Researcher: The target is an MSP domain-containing protein from Thermoprotei, possibly a single domain of it, and the binder is a nanobody.

Target sequence: MGVPEISIERTRSGIRITNRSRDRVRIISVSLSYRYTVASTSSRSDQPYASRIGSEKSSLMRDLDPGSSIDIDFDLPEMLVSAEVVVERGKERHVVSRSFV

Starting nanobody: EVQLVESGGGLVQPGGSLTLSCAASGFTFSRSFMAWYRQAPGKKRELVAYINSDGSTDYMDSVKGRFTISRDNAKNSVYLQMNSLRAEDTAVYYCAKIFLYVSGPRTSSATYWGQGTLVTVSS

Folding the sequences together gives this model.
């Protein structure tokens, strides 16, 4: 039995995770990677800001029936770089990832 | 500087009503996700109500039908209308700016909190 078919789609407010498989699955966790900007500590005048990568993990432990979705609203949806979803079917865990860049 | 200032708390009898207000500044309020949390003595802080930037809402089950969260983007404010209050609603209520919200389990992560406003429901 292969990796469950899970889609990860960008929405206006974040992402939507949909169980596209025929089996009920459990979403264990979701990790979002995102870019943000901070004021540079450099004295160089041509680099007033620096770009950083942050991450936020949310433990869900939620069953998801075939065709059902979970919405995740994220404060800076345009800054999302990727999402990683840990999903469990039976006793097997799988990682499903999506890059948005 | 982000600021969230709650007001409207007080003493009310069971069955009564209160409106909480939260004035926000220091961020783009119209794009924000906002929530009310509460914390009763000896209990963990819990999410009460959530409102997305597009005005969609979610509530904890015990307040659904009694509480209404709303926002006024022109006034940079979020409100919680609390009706049919019960003793179990006694808590400090906090306004929060939400960083991440997950539908269903109502899991959330806030980046900023207000100082809280006390609501006491007692006869």

Where is the site?

Modeller: It lies mostly on the target's strands and includes acidic D71, D73, D75 and E78 alongside nonpolar L60, I72 and F74. All three CDR loops of the nanobody meet it. Every structure and binding outcome here comes from computational prediction, not measurement. Numbering is sequential along each chain, with no antibody scheme.

Researcher: The first step changes the binder's CDR3: Y to K at position 101 and G to P at position 104. Does that reduce its hold on the target?

Modeller: Yes, the predicted hold is reduced. Y101 pairs its backbone with target D73, and G104 grazes target R62. The variant has no reliable pose, so its contacts are unknown, and the start remains the best design so far.

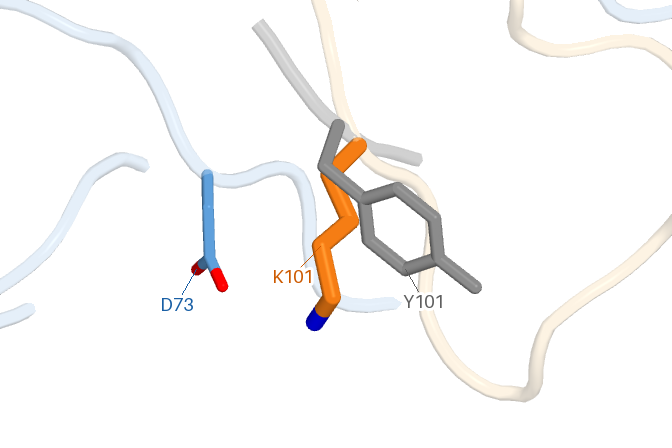
Y to K at position 101 beside target D73, with the old side chain gray, the new one orange and the target blue. Dashes in these pictures mark polar contacts in a single prediction; some don't hold up in repeat predictions, and the text doesn't count them.

Researcher: Do I to Y at position 98 and T to D at position 107 make the binder less effective?

Modeller: Yes, it is predicted to bind far less effectively. In CDR3, I98 only brushes target D75, and T107 target S58 and S59. Such light contacts don't explain the loss, and the variant cannot be placed with confidence.

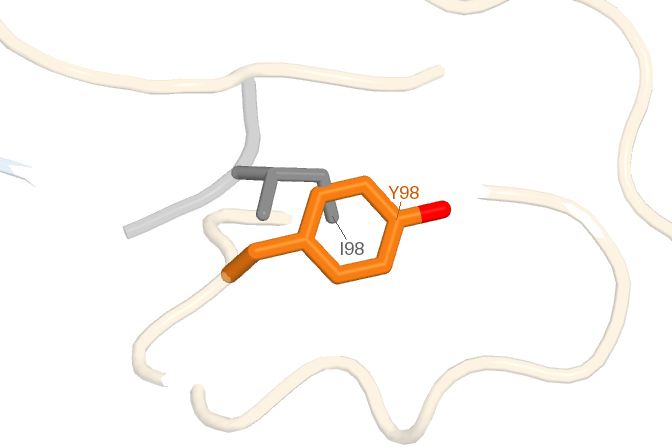
I to Y at position 98, with no target residue near enough to draw.

Researcher: Would V to L at position 102 with T to E at position 107 outcompete the best design so far?

Modeller: No, it is expected to lose heavily, and its pose is uncertain. V102 rests against target L60 and I72. Leucine may be too long for that spot, though the substitution at 107 could also be responsible.

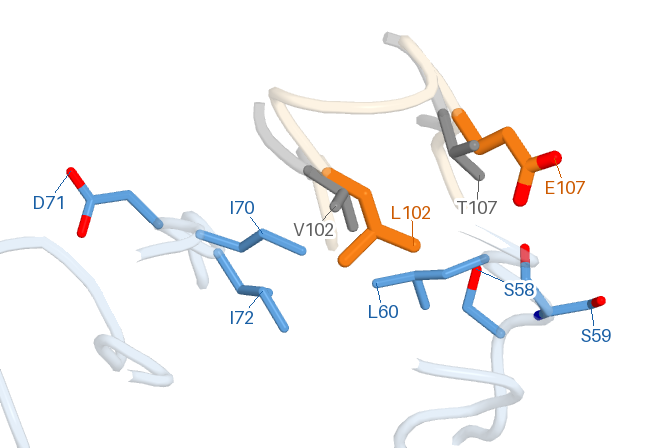
V to L at position 102 and T to E at position 107, with target S58, S59, L60 and I72.

Researcher: Explain whether F to W at position 99 with T to E at position 107 gains or loses affinity.

Modeller: It loses much of its predicted affinity. F99, in CDR3, nestles among target Y34, E56, F74 and D75, and pairs its backbone with D75. A larger ring might crowd them, but no dependable pose shows this, and position 107 changes too.

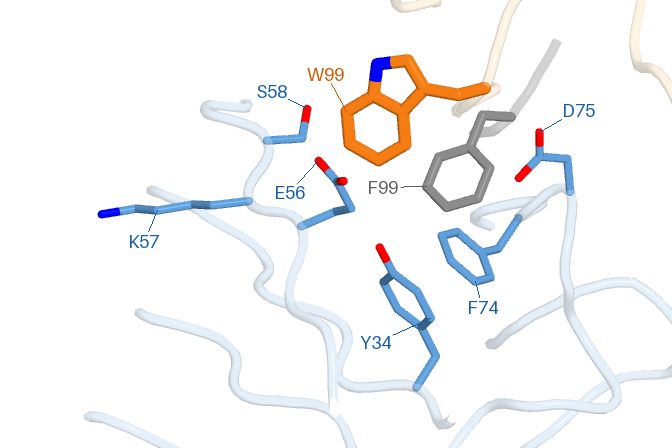
F to W at position 99 among target Y34, E56, F74 and D75.

Researcher: Do V to A at position 102 and T to Q at position 107 loosen the hold?

Modeller: Yes, the modelled hold is much looser, with no trustworthy placement. Alanine would probably cover less of target L60 and I72 than valine does. Both a smaller and a larger replacement fare badly, although neither appears alone.

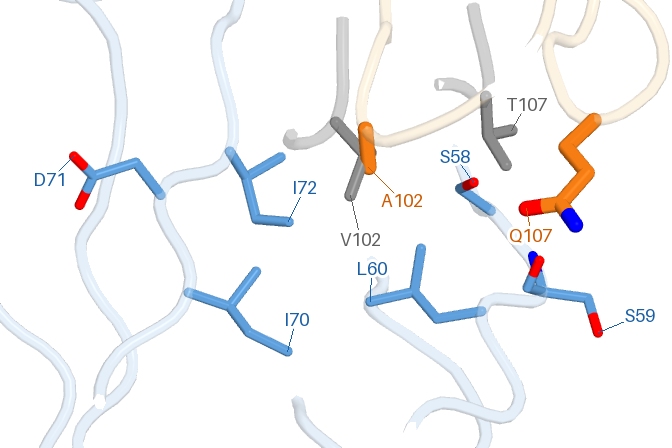
V to A at position 102 and T to Q at position 107, with target S58, S59, L60 and I72.

Researcher: Is the binder less effective with I to N at position 98 and Y to H at position 101?

Modeller: Yes, far less, according to the prediction. I98 skims target D75, Y101 bonds to target D73 through its backbone, and the new contacts are unresolved. The original side chains may help shape CDR3.

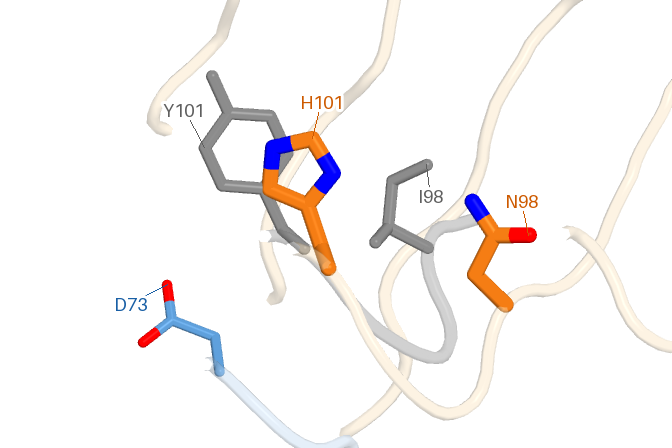
Y to H at position 101 and I to N at position 98, with target D73.

Researcher: Would R to G at position 106 with S to A at position 109 outcompete the best design so far?

Modeller: Yes, it is predicted to win by a wide margin, and both CDR3 substitutions carry forward. Position 106 has no lasting target contact before or after, while A109 gains a faint touch on target E56. That hardly explains the gain. Glycine may let the loop turn more easily, but neither substitution can be credited separately.

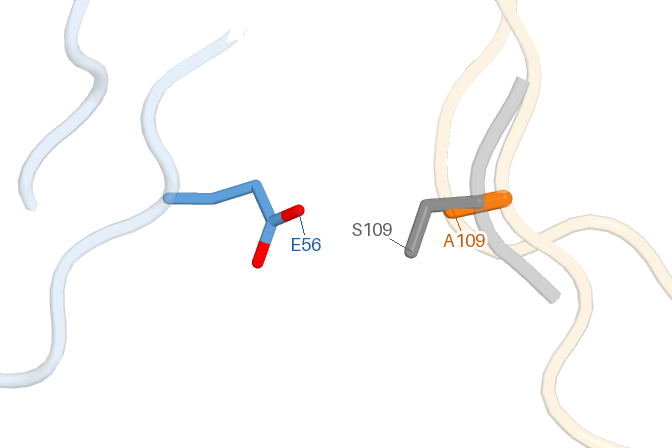
S to A at position 109 beside target E56.

Researcher: On this new background, explain whether Y to K at position 101 with G to P at position 104 gains or loses affinity.

Modeller: Its computed affinity falls sharply. Y101 and G104 meet target D73 and R62 as before, and the variant again lacks a credible pose. Proline restricts the backbone and may forbid a bend that glycine allows, though lysine could share the blame.

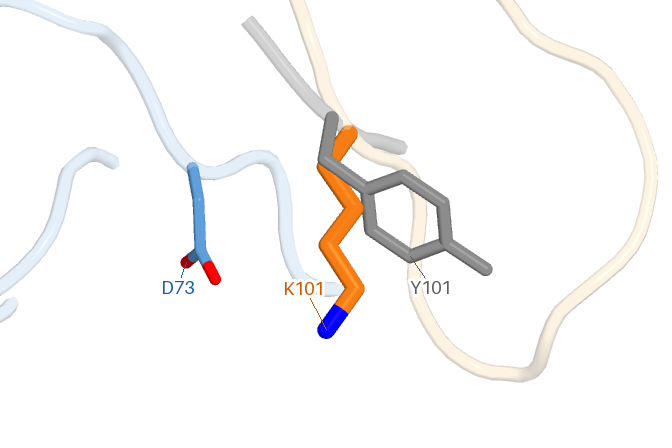
Y to K at position 101 beside target D73.

Researcher: Do L to H at position 100 and V to N at position 102 reduce the hold?

Modeller: Yes, the predicted hold is greatly reduced. Both original residues lean on target I72, and V102 also on target L60. The new arrangement is uncertain, but polar side chains would probably suit this greasy patch poorly.

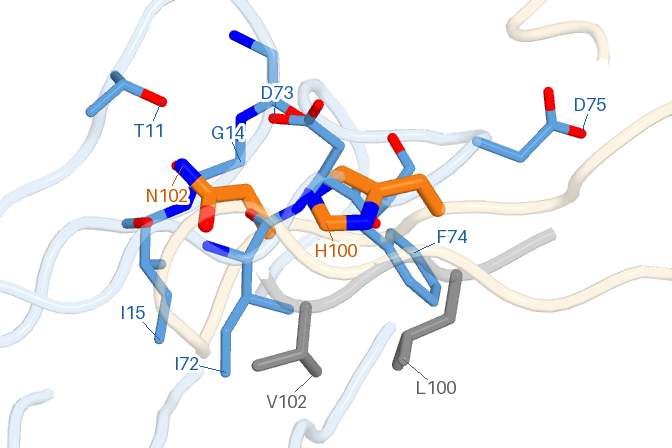
V to N at position 102 and L to H at position 100, laid onto the earlier design's pose, with target S13, I72, D73 and F74.

Researcher: In CDR1, do S to A at position 32 and F to N at position 33 render the binder less effective?

Modeller: Yes, it is modelled as far less effective, with no settled pose. S32 makes no steady contact, but F33 lies against target S13, D73, F74 and D75. Asparagine is unlikely to replace that broad aromatic surface.

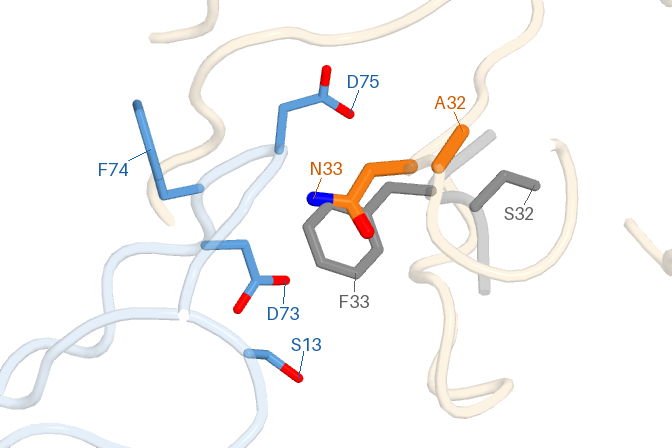
F to N at position 33 and S to A at position 32, with target S13, D73, F74 and D75.

Researcher: Would I to P at position 98 with G to L at position 104 outcompete the best design so far?

Modeller: No, it is expected to fall far behind. I98 and G104 only graze target D75 and R62 respectively, and the variant's contacts are unknown. Both substitutions limit backbone freedom, so they may distort CDR3.

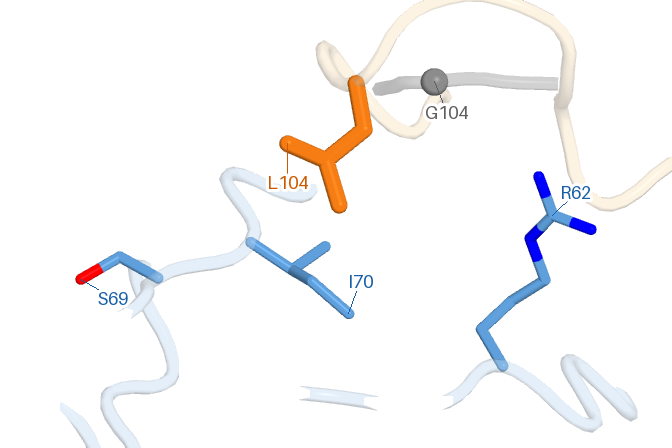
G to L at position 104 near target R62, S69 and I70.

Researcher: Explain whether Y to H at position 50 with L to W at position 100 gains or loses affinity.

Modeller: It loses a great deal of predicted affinity and cannot be reliably placed. Y50, in CDR2, presses against and hydrogen-bonds to target D73, while L100 covers target I72. Histidine may not reach as far as tyrosine, and tryptophan may be too bulky.

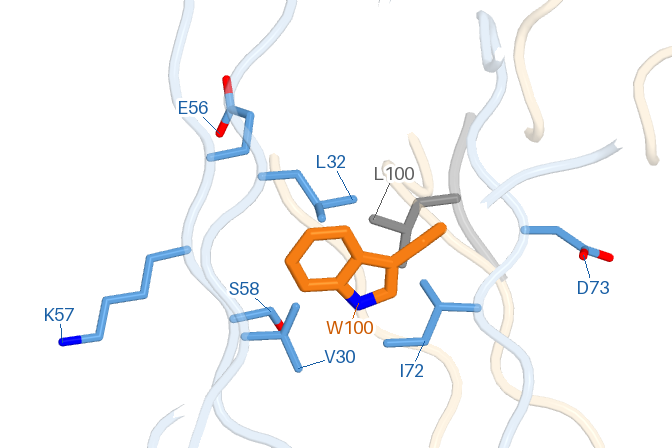
L to W at position 100 near target L32, E56, S58 and I72.

Researcher: Do N to S at position 52 and T to V at position 107 weaken the hold?

Modeller: Yes, the computed hold is much weaker, and the pose is doubtful. In the best design so far, N52 of CDR2 hydrogen-bonds to target S13 and D73, while T107 brushes target S58, S59 and L60. Serine may be too short for those bonds, though its effect isn't isolated.

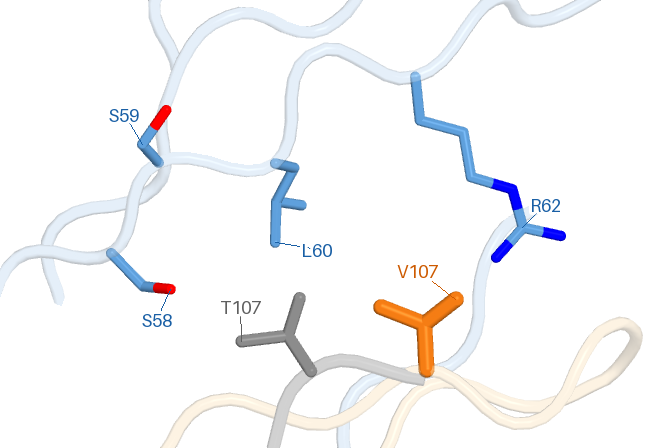
T to V at position 107 near target S58, S59, L60 and R62.

Researcher: Is the binder less effective when N to S at position 52 comes with Y to V at position 101?

Modeller: Yes, it is predicted to be far less effective. N52 and the backbone of Y101 both bond to target D73, and no clear pose shows whether those bonds survive. Serine at 52 is common to this loss and the previous one, which suggests that asparagine matters.

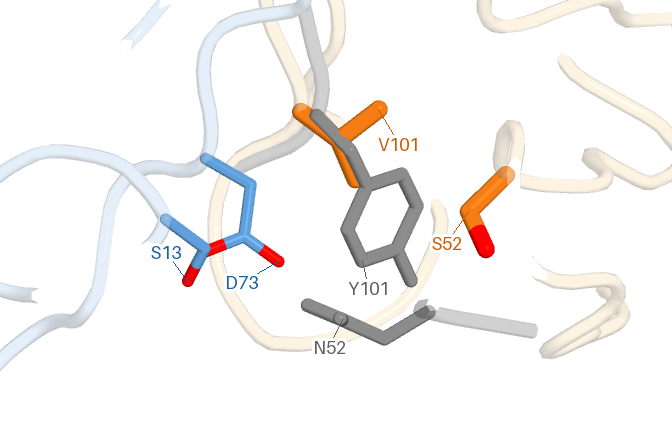
Y to V at position 101 and N to S at position 52, with target S13 and D73.

Researcher: Would K to R at position 97 with S to D at position 103 outcompete the best design so far?

Modeller: No, it is predicted to lose badly, with its placement unresolved. In CDR3, K97 forms a salt bridge with target D75, while S103 hydrogen-bonds to target R62 and D71. Arginine keeps the charge but alters the geometry, and aspartate may be repelled by target D71.

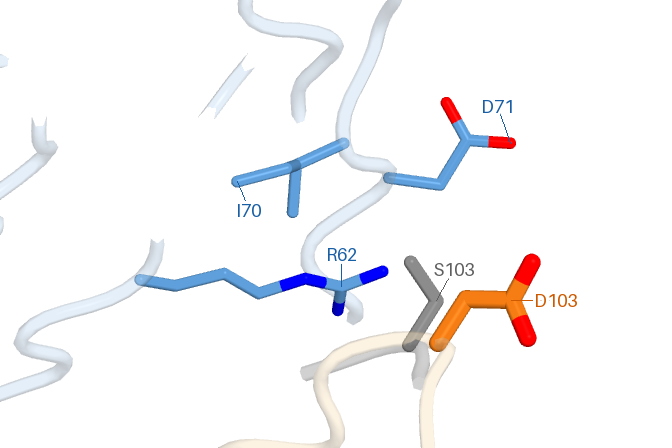
S to D at position 103 near target R62, I70 and D71.

Researcher: Explain whether S to A at position 32 with Y to K at position 101 gains or loses affinity.

Modeller: Its modelled affinity drops steeply. K101 keeps the backbone bond to target D73, A32 now grazes target D75, and binder L100 gains contact with target S58. However, binder F33 loses target S13, and binder Y50 loses its bond and packing with target D73. Tyrosine at 101 may support those binder residues, although position 32 changes as well.

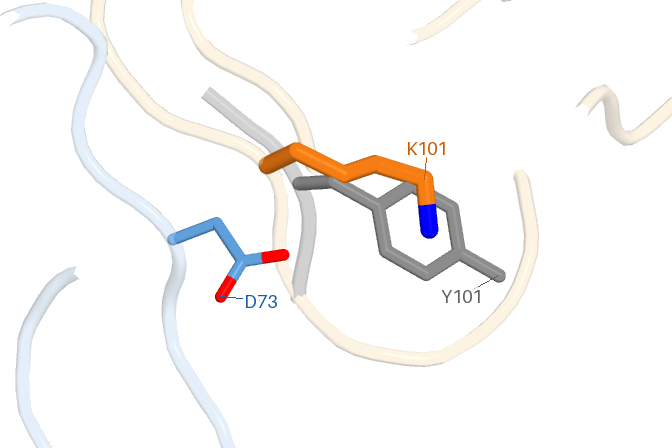
Y to K at position 101 beside target D73.

Researcher: Do S to W at position 103 and P to G at position 105 reduce the hold?

Modeller: No, the predicted hold becomes much firmer, and both substitutions carry forward. W103 keeps the backbone bonds to target R62 and D71 and still lies against D71, while adding packing and a hydrogen bond with target D73. Serine's extra bond to target D71 disappears, as does binder N52's bond to target S13. G105, like the proline, only skims target R62. Tryptophan's broad ring and NH donor plausibly suit these aspartates, but glycine may contribute too.

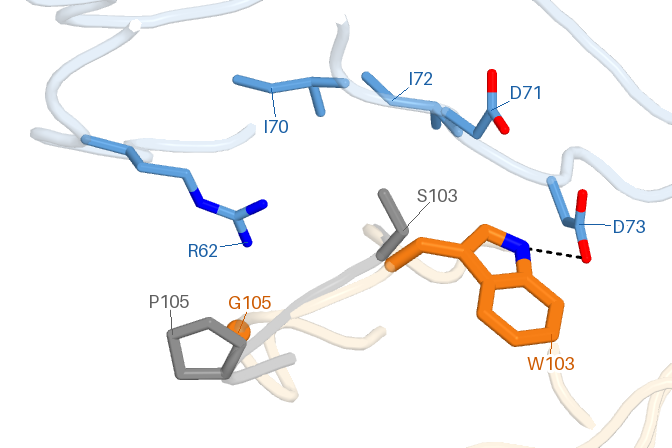
S to W at position 103 and P to G at position 105, with target R62, D71 and D73.

Researcher: Do R to Y at position 31 and F to W at position 99 make that binder less effective?

Modeller: Yes, it is computed to be far less effective. R31, in CDR1, forms a salt bridge with target E78, whereas Y31 finds no stable partner. W99 keeps the backbone bond to target D75 and contact with E56, but trades packing on target Y34, F74 and D75 for L76. Lost charge pairing and poorer ring fit could both matter.

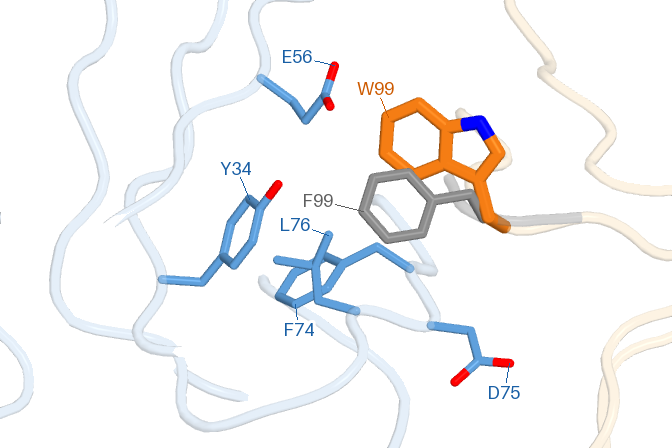
F to W at position 99 with target Y34, E56, F74, D75 and L76.

Researcher: Would N to T at position 52 with G to E at position 104 outcompete the best design so far?

Modeller: No, it is expected to trail by a long way, with no convincing pose. N52 bonds to target D73, and G104 lightly touches target R62. Threonine may miss that bond, or the loop may need glycine's flexibility at 104.

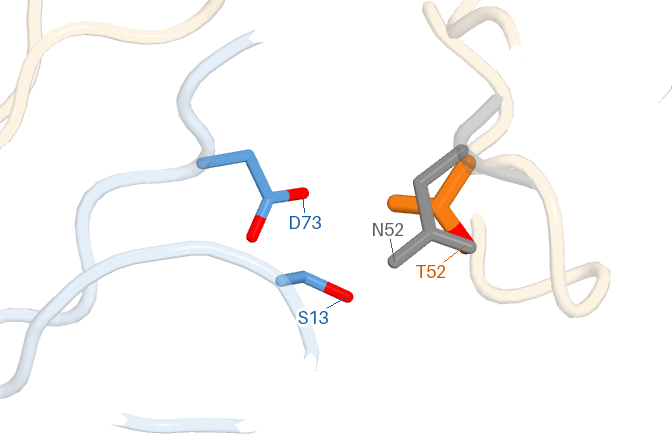
N to T at position 52, laid onto the earlier design's pose, with target S13 and D73.

Researcher: Which design is best overall?

Modeller: The one with R to G at position 106, S to A at position 109, S to W at position 103 and P to G at position 105. It is predicted to bind far better than the start, with a confidently modelled interface.

Its sequence: EVQLVESGGGLVQPGGSLTLSCAASGFTFSRSFMAWYRQAPGKKRELVAYINSDGSTDYMDSVKGRFTISRDNAKNSVYLQMNSLRAEDTAVYYCAKIFLYVWGGGTSAATYWGQGTLVTVSS

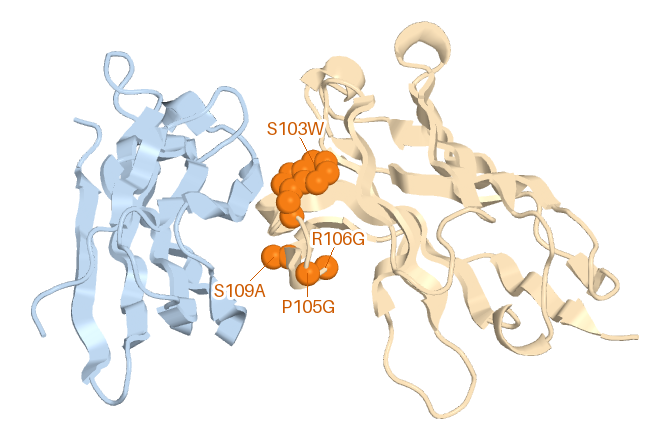
The whole final complex, with the target pale blue, the binder pale orange and the side chains that differ from the start as orange spheres.

Researcher: What does this target want from a binder?

Modeller: The predictions favor a CDR3 whose backbone at 99, 101 and 103 pairs with target D75, D73 and D71. They favor closely fitting nonpolar side chains along it: F99 against target Y34 and F74, L100 against target I72 and F74, and V102 against target L60 and I72, with aromatic F33 helping from CDR1. The target's acids are best met by positive charges and hydrogen-bond donors: binder R31 for E78, binder K97 for D75, and binder Y50, N52 and W103 for D73.

They also favor keeping I98, Y101 and T107, with glycines at 104 to 106 and alanine at 109. They argue against polar or resized residues on the greasy patch, a larger ring at 99 and an acid at 103. Because the substitutions all come in pairs, each single-position preference remains an inference.